Biochemist: A phenylalanine juts from a helix of bacterioferritin, in the middle of the site that this 90-residue minibinder is modelled to cover.

The target sequence is: MKGSEAVIEALQNALTAELTAINQYFVHAEMFEDWGYTRIGNKIKMDSIDEMKHAEVLIERMLYFEAKPNVTKPLSVKIGDKPEEMLKNDLALEYEAVAHLNKCIKLATEEGDNGSRDLFLKLLNDEEGHVDWLEAQLDQIEQMGIQNYLLAQAKEEE

The starting binder is: MSDDELSIPFPKDVRKYNERILAKLLRFNGRYFGGFLSKLSDEDFRELAKAAYEAFTKPGVKEATVTVAGETYVLRLIEDNIIIERVKEQ

The predicted pose of the binder on its target:
Amino acid sequence: MKGSEAVIEALQNALTAELTAINQYFVHAEMFEDWGYTRIGNKIKMDSIDEMKHAEVLIERMLYFEAKPNVTKPLSVKIGDKPEEMLKNDLALEYEAVAHLNKCIKLATEEGDNGSRDLFLKLLNDEEGHVDWLEAQLDQIEQMGIQNYLLAQAKEEE
Amino acid sequence: MSDDELSIPFPKDVRKYNERILAKLLRFNGRYFGGFLSKLSDEDFRELAKAAYEAFTKPGVKEATVTVAGETYVLRLIEDNIIIERVKEQ
């Protein structure tokens, strides 16, 4: 099917953002695991996998429009040095995703592409869930301090 | 060209970790997005990561060539990313 060029560009930009999140979250997950904070490390790795599922549905939509997805663009990840910075960098990426997806929803509506609008809305809801979790982690760090927070992340139940 | 090419982030902060994390990152992306890399073993990805890590932690080095599992790859460091390209047989 032939799609709007503007919507196809929005799908590609969303895909590039998802690829960025996949890689940034994966590296942060591996860093947390390397430090022994396996509880948070496993959670962030699952979030990286969620972003991969988002990339898959974006690719499928582009292929439906007979567009060629570009997965080779250089990615601008922001890796933190310390746990709190890593979570803040991830939250910033989620805020950017939420803002972009809201613009994508408006564009898809204006172009009369309700299928893409629905896809962008589903992704937006998922990203708002990631925002909610990250904000809760940063709130916990503020309330109990980084040392107490990390102690809980190093504890693994059998 | 684009069918045999994949981009992997390699920012300065990732360069500080070790080649083990780079190997896992290469495997993760190579198996999901780099169809030409999907057949490589875990050891093959470690060899790619070793070559990339050794090359791109040296000042001024922006390109390396490596042979892994009988295939030749060109690695380029562009905008804090490693661009991996399989050299096609003529």

How do they meet?

Structural biologist: That phenylalanine is target F26, and binder K24, L25 and F28, all in the first helix, gather around it. The binder's strands lie along a target loop from T72 to V77. All structures and effects here are computed, so each verdict reflects a predicted interface rather than a measurement.

Biochemist: What does L25→F do in that first helix?

Structural biologist: It is predicted to be strongly deleterious. Binder L25 rests against target F26 and V27, and with phenylalanine there the binder has no reliable placement. The ring may be too bulky for that spot. The starting design remains the running best.

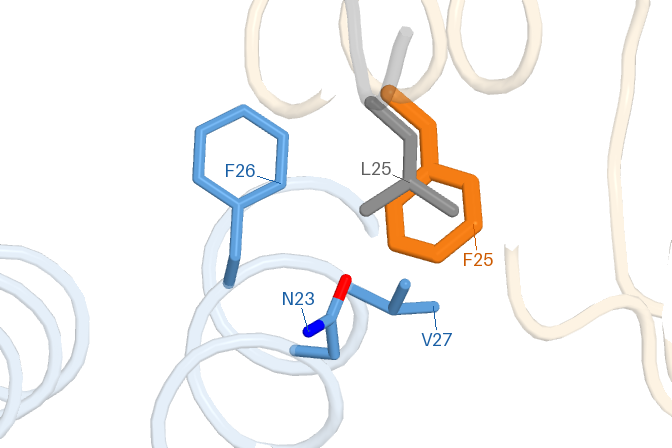
Binder edit L25→F near target N23, F26 and V27, with the old side chain gray, the new one orange and target residues blue. These views use one predicted model apiece and draw its polar contacts as dashes; the description keeps to bonds found in a majority of the models.

Biochemist: And N18→K, in the loop before the helix?

Structural biologist: That is predicted to be neutral. Binder N18 only grazes target D34, whereas lysine forms a salt bridge with it. Such a bridge may barely repay the cost of shedding water. The edit is not kept.

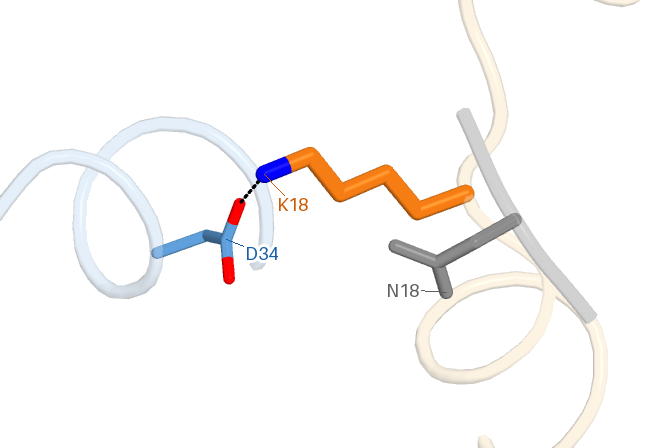
Binder edit N18→K beside target D34.

Biochemist: What about L25→Y?

Structural biologist: This design is expected to be a much weaker binder. Leucine's fit against target F26 and V27 gives way to an uncertain docking, as with phenylalanine, which suggests that an aromatic ring does not fit here. Leucine stays.

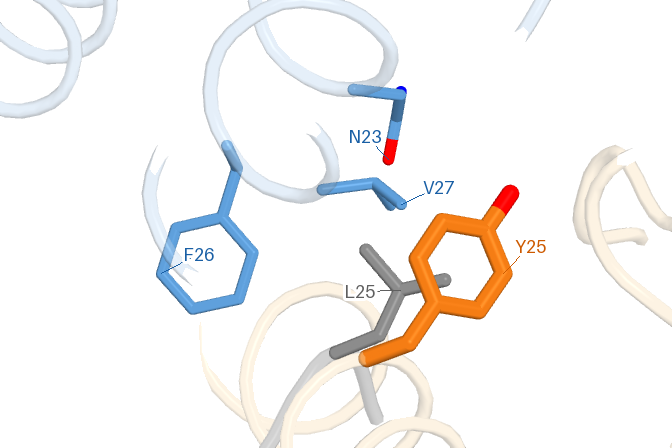
Binder edit L25→Y with target N23, F26 and V27.

Biochemist: How does the loop edit E79→V fare?

Structural biologist: It is predicted to be beneficial, and the design becomes the running best. Glutamate lies against target P74, which valine hardly reaches, so the local contact does not explain the gain. Elsewhere, binder V14 now meets target I79, binder K16 meets target M31 and W35, and binder D13 is no longer near the like charge of target D81. The benefit may come from that resettling.

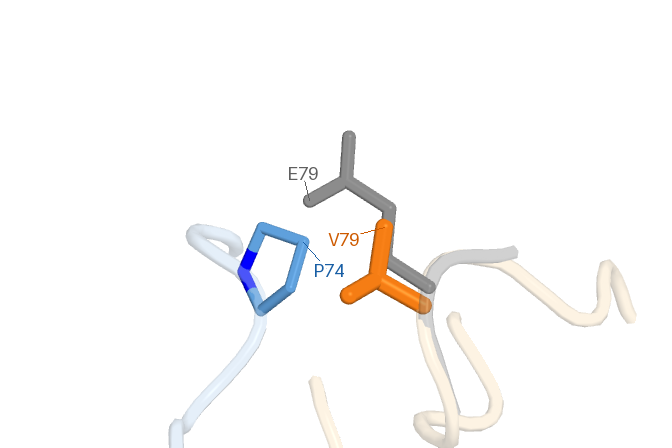
Binder edit E79→V next to target P74.

Biochemist: Suppose K24→E in the helix comes with N81→D in the fourth strand.

Structural biologist: Together they are predicted to be strongly deleterious, and both are dropped. Binder K24 leans on target F26 and forms a salt bridge with E30, while binder N81 touches target P74 and L75 and hydrogen-bonds to the L75 backbone. The edited binder cannot be placed with confidence. Repulsion between the new glutamate and target E30 is plausible, but this design cannot separate the edits.

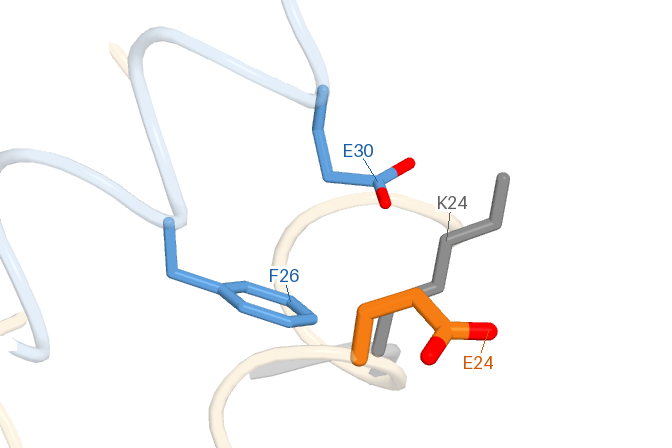
Binder edit K24→E with target F26 and E30.

Biochemist: What of Y32→Q with F33→L, in the loop after the helix?

Structural biologist: A much weaker binder is expected, so the running best stands. Binder Y32 lies on target M52 and E56, hydrogen-bonding to the M52 backbone and to E56; glutamine keeps only the packing on M52. Binder F33 sits against target L19, which leucine merely brushes, and binder N81 loses its packing on target L75. The smaller side chains probably cover less surface, though either edit could be responsible.

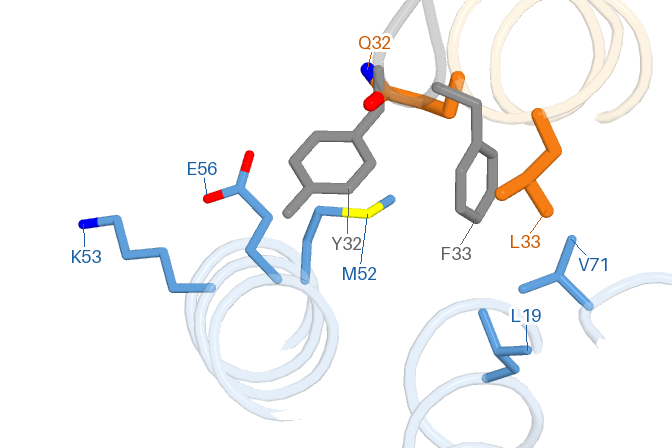
Binder edits Y32→Q and F33→L among target L19, M52, K53, E56 and V71.

Biochemist: And L25→V together with N81→H?

Structural biologist: The pair is predicted to be highly deleterious and is discarded. In the running best, binder L25 nestles among target N23, F26 and V27, and binder N81 bonds to the target L75 backbone. With the edits, no dependable arrangement emerges. Valine may be too short, or histidine may spoil the backbone bond.

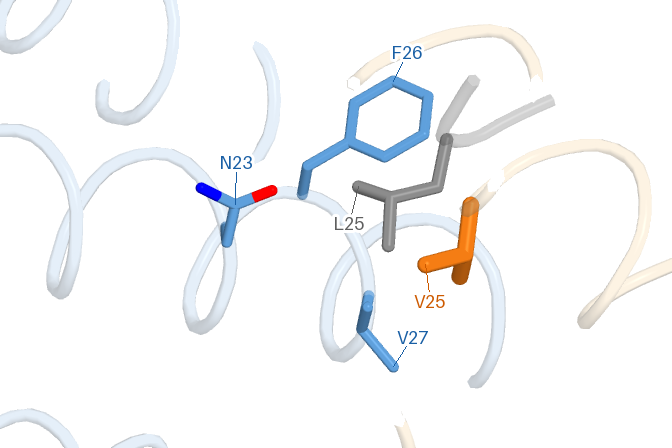
Binder edit L25→V facing target N23, F26 and V27.

Biochemist: What happens with F28→M in the helix and Y32→M just beyond it?

Structural biologist: This is expected to be a stronger binder, and both edits carry forward. Binder M28 keeps the ring's contacts with target I22, F26 and M52 but gives up S48 and I49. Binder M32 loses tyrosine's hydrogen bonds and its contact with target E56, stays on M52 and gains I22. Binder S7 also loses a bond to the target K73 backbone, and binder N81 its packing on target L75. Flexible methionines may suit this nonpolar patch better, though neither can be credited alone.

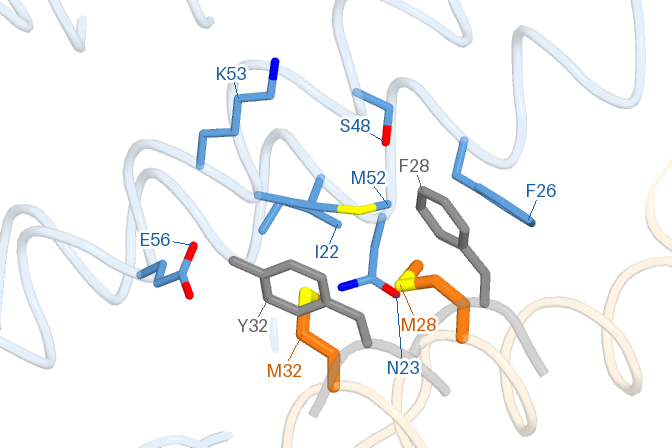
Binder edits F28→M and Y32→M with target residues including I22, F26, M52 and E56.

Biochemist: How about K16→N, in the loop before the helix?

Structural biologist: It is predicted to be beneficial and joins the running best. Lysine touches target M31, D34 and W35, whereas asparagine touches only W35. The contacts do not explain the improvement.

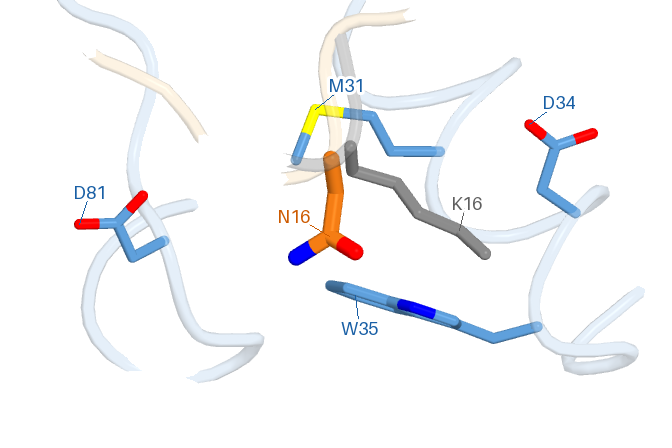
Binder edit K16→N near target M31, D34, W35 and D81.

Biochemist: And V14→N in the same loop?

Structural biologist: The prediction is a stronger binder, so this edit is kept. Valine rests on target I79; asparagine instead hydrogen-bonds to target D81 and the G80 backbone. Binder N16 now also reaches target M31 and bonds to the D81 backbone, and binder F33 gains target E56. An amide seems well matched to the polar groups along this target loop.

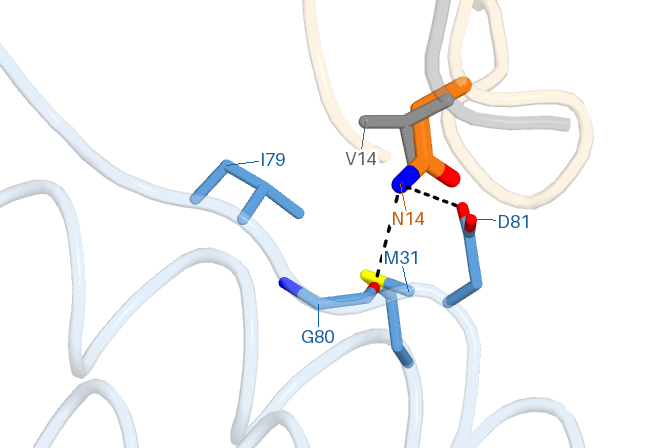
Binder edit V14→N with target M31, I79, G80 and D81.

Biochemist: What do R20→H and I21→K do, early in the helix?

Structural biologist: They are predicted to be deleterious, and neither is retained. Binder R20 forms salt bridges with target E30 and D34 and bonds to the E30 backbone, while histidine makes no lasting contact. Lysine keeps isoleucine's contacts with target E30 and M31 and bridges to D34, but leaves V27. Binder L6 and S7 gain contacts around target V71, while binder P11, N14 and N16 lose some of theirs. The new bridge apparently cannot offset the combined losses.

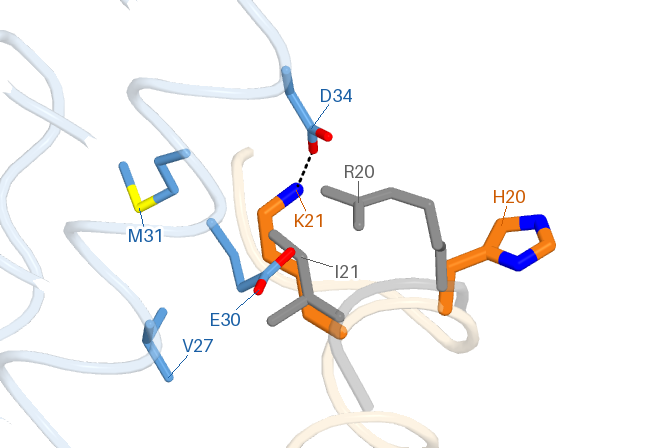
Binder edits R20→H and I21→K opposite target V27, E30, M31 and D34.

Biochemist: And I21→T by itself?

Structural biologist: That is expected to give a far weaker binder, so isoleucine stays. It spans target V27, E30 and M31, whereas threonine reaches only V27. Some contacts appear elsewhere, but binder N16 leaves target W35 and binder R20 loses its bond to the target E30 backbone. The position probably needs isoleucine's larger nonpolar surface.

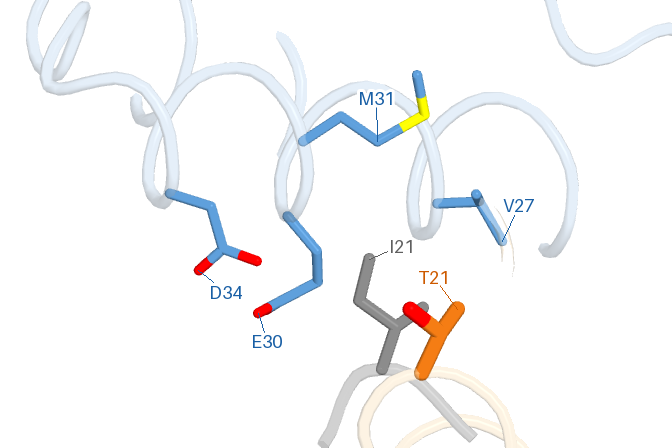
Binder edit I21→T with target V27, E30, M31 and D34.

Biochemist: What does F33→V do?

Structural biologist: It is predicted to be deleterious and is left out. The binder's ring now lies across target L19, A55, E56 and I59, while valine touches V71 instead. A short branched side chain seems unable to span that patch.

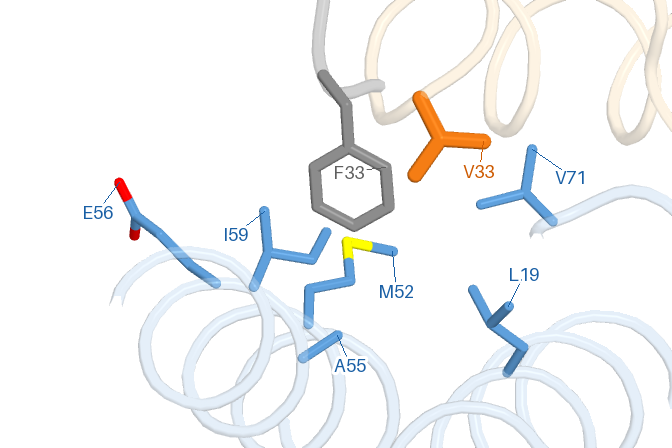
Binder edit F33→V among target L19, M52, A55, E56, I59 and V71.

Biochemist: How does L6→H fare, in the first strand?

Structural biologist: A weaker binder is expected, and the running best is unchanged. Leucine only skims target V71 and T72, and histidine holds no steady contact. Binder M1 also loses its backbone bond to target K68, and binder F33 slips off target A55 and E56, so the cost may be indirect.

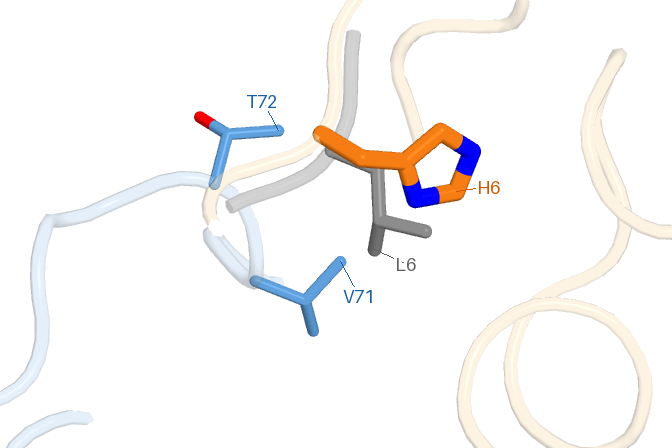
Binder edit L6→H beside target V71 and T72.

Biochemist: What about N81→D on its own?

Structural biologist: The edit is predicted to be deleterious and is not adopted. Like asparagine, aspartate touches target P74 and bonds to the L75 backbone, so local contacts offer no explanation. Binder M1 again loses target K68, and binder F33 loses target A55 and E56. The added charge might shift how the binder sits.

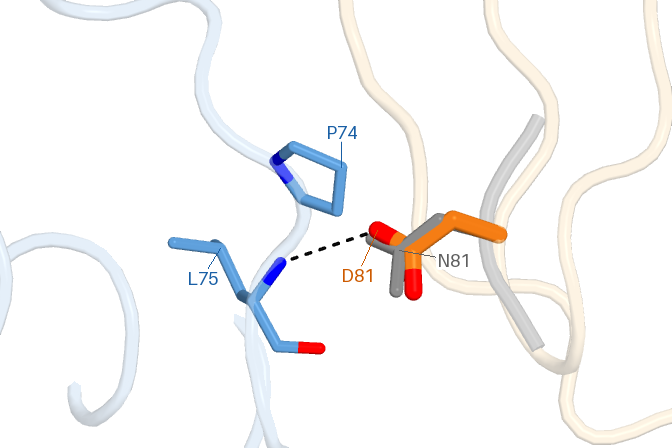
Binder edit N81→D with target P74 and L75.

Biochemist: And N16→F?

Structural biologist: This design is expected to be a weaker binder, so asparagine remains. Phenylalanine keeps the contacts with target M31 and W35 and touches D81, but the bond to the D81 backbone disappears. Binder R20 loses its bond to the target E30 backbone, binder I21 leaves target M31, and binder F33 leaves target A55. Since lysine also trails asparagine here, a compact polar side chain may fit best.

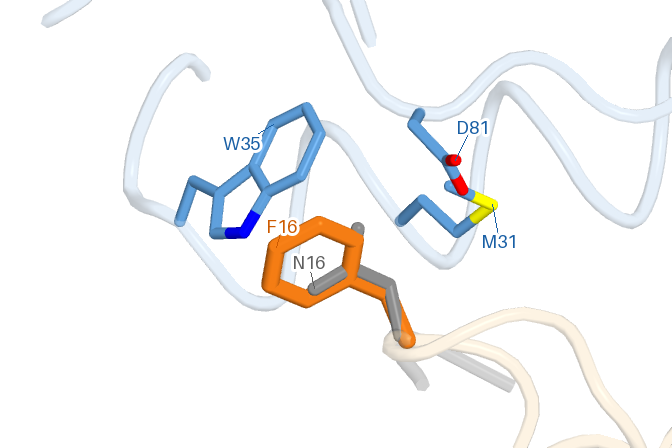
Binder edit N16→F near target M31, W35 and D81.

Biochemist: Which design comes out best overall?

Structural biologist: The one carrying V14→N, K16→N, F28→M, Y32→M and E79→V. It is expected to be a much stronger binder than the start, and its interface is predicted with confidence.

Its sequence is: MSDDELSIPFPKDNRNYNERILAKLLRMNGRMFGGFLSKLSDEDFRELAKAAYEAFTKPGVKEATVTVAGETYVLRLIVDNIIIERVKEQ

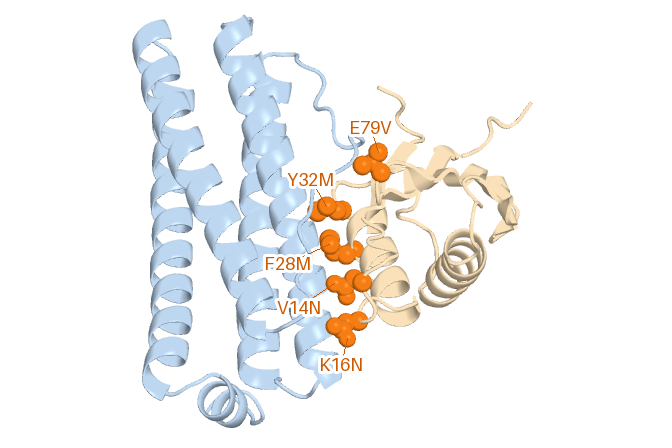
The whole final complex, with the target pale blue, the binder pale orange and the side chains that differ from the start as orange spheres.

Biochemist: So what does this target want from a binder?

Structural biologist: The predictions favor a closely fitted nonpolar face: binder I21 and L25 over target V27 and its neighbors, the binder methionine pair at 28 and 32 over target I22 and M52, and an aromatic ring at binder 33 reaching target L19 and I59. Around that face, they favor keeping positive binder R20 and K24 opposite target E30 and D34, though that evidence comes only from paired edits. They also favor asparagines at binder 14, 16 and 81, which bond to the target's loop backbone, and valine over glutamate at binder 79.

They disfavor aromatic rings at binder 25 or 16, smaller side chains at 21 or 33, histidine at 6 and a negative charge at 81. An extra salt bridge at the edge brings no predicted gain by itself.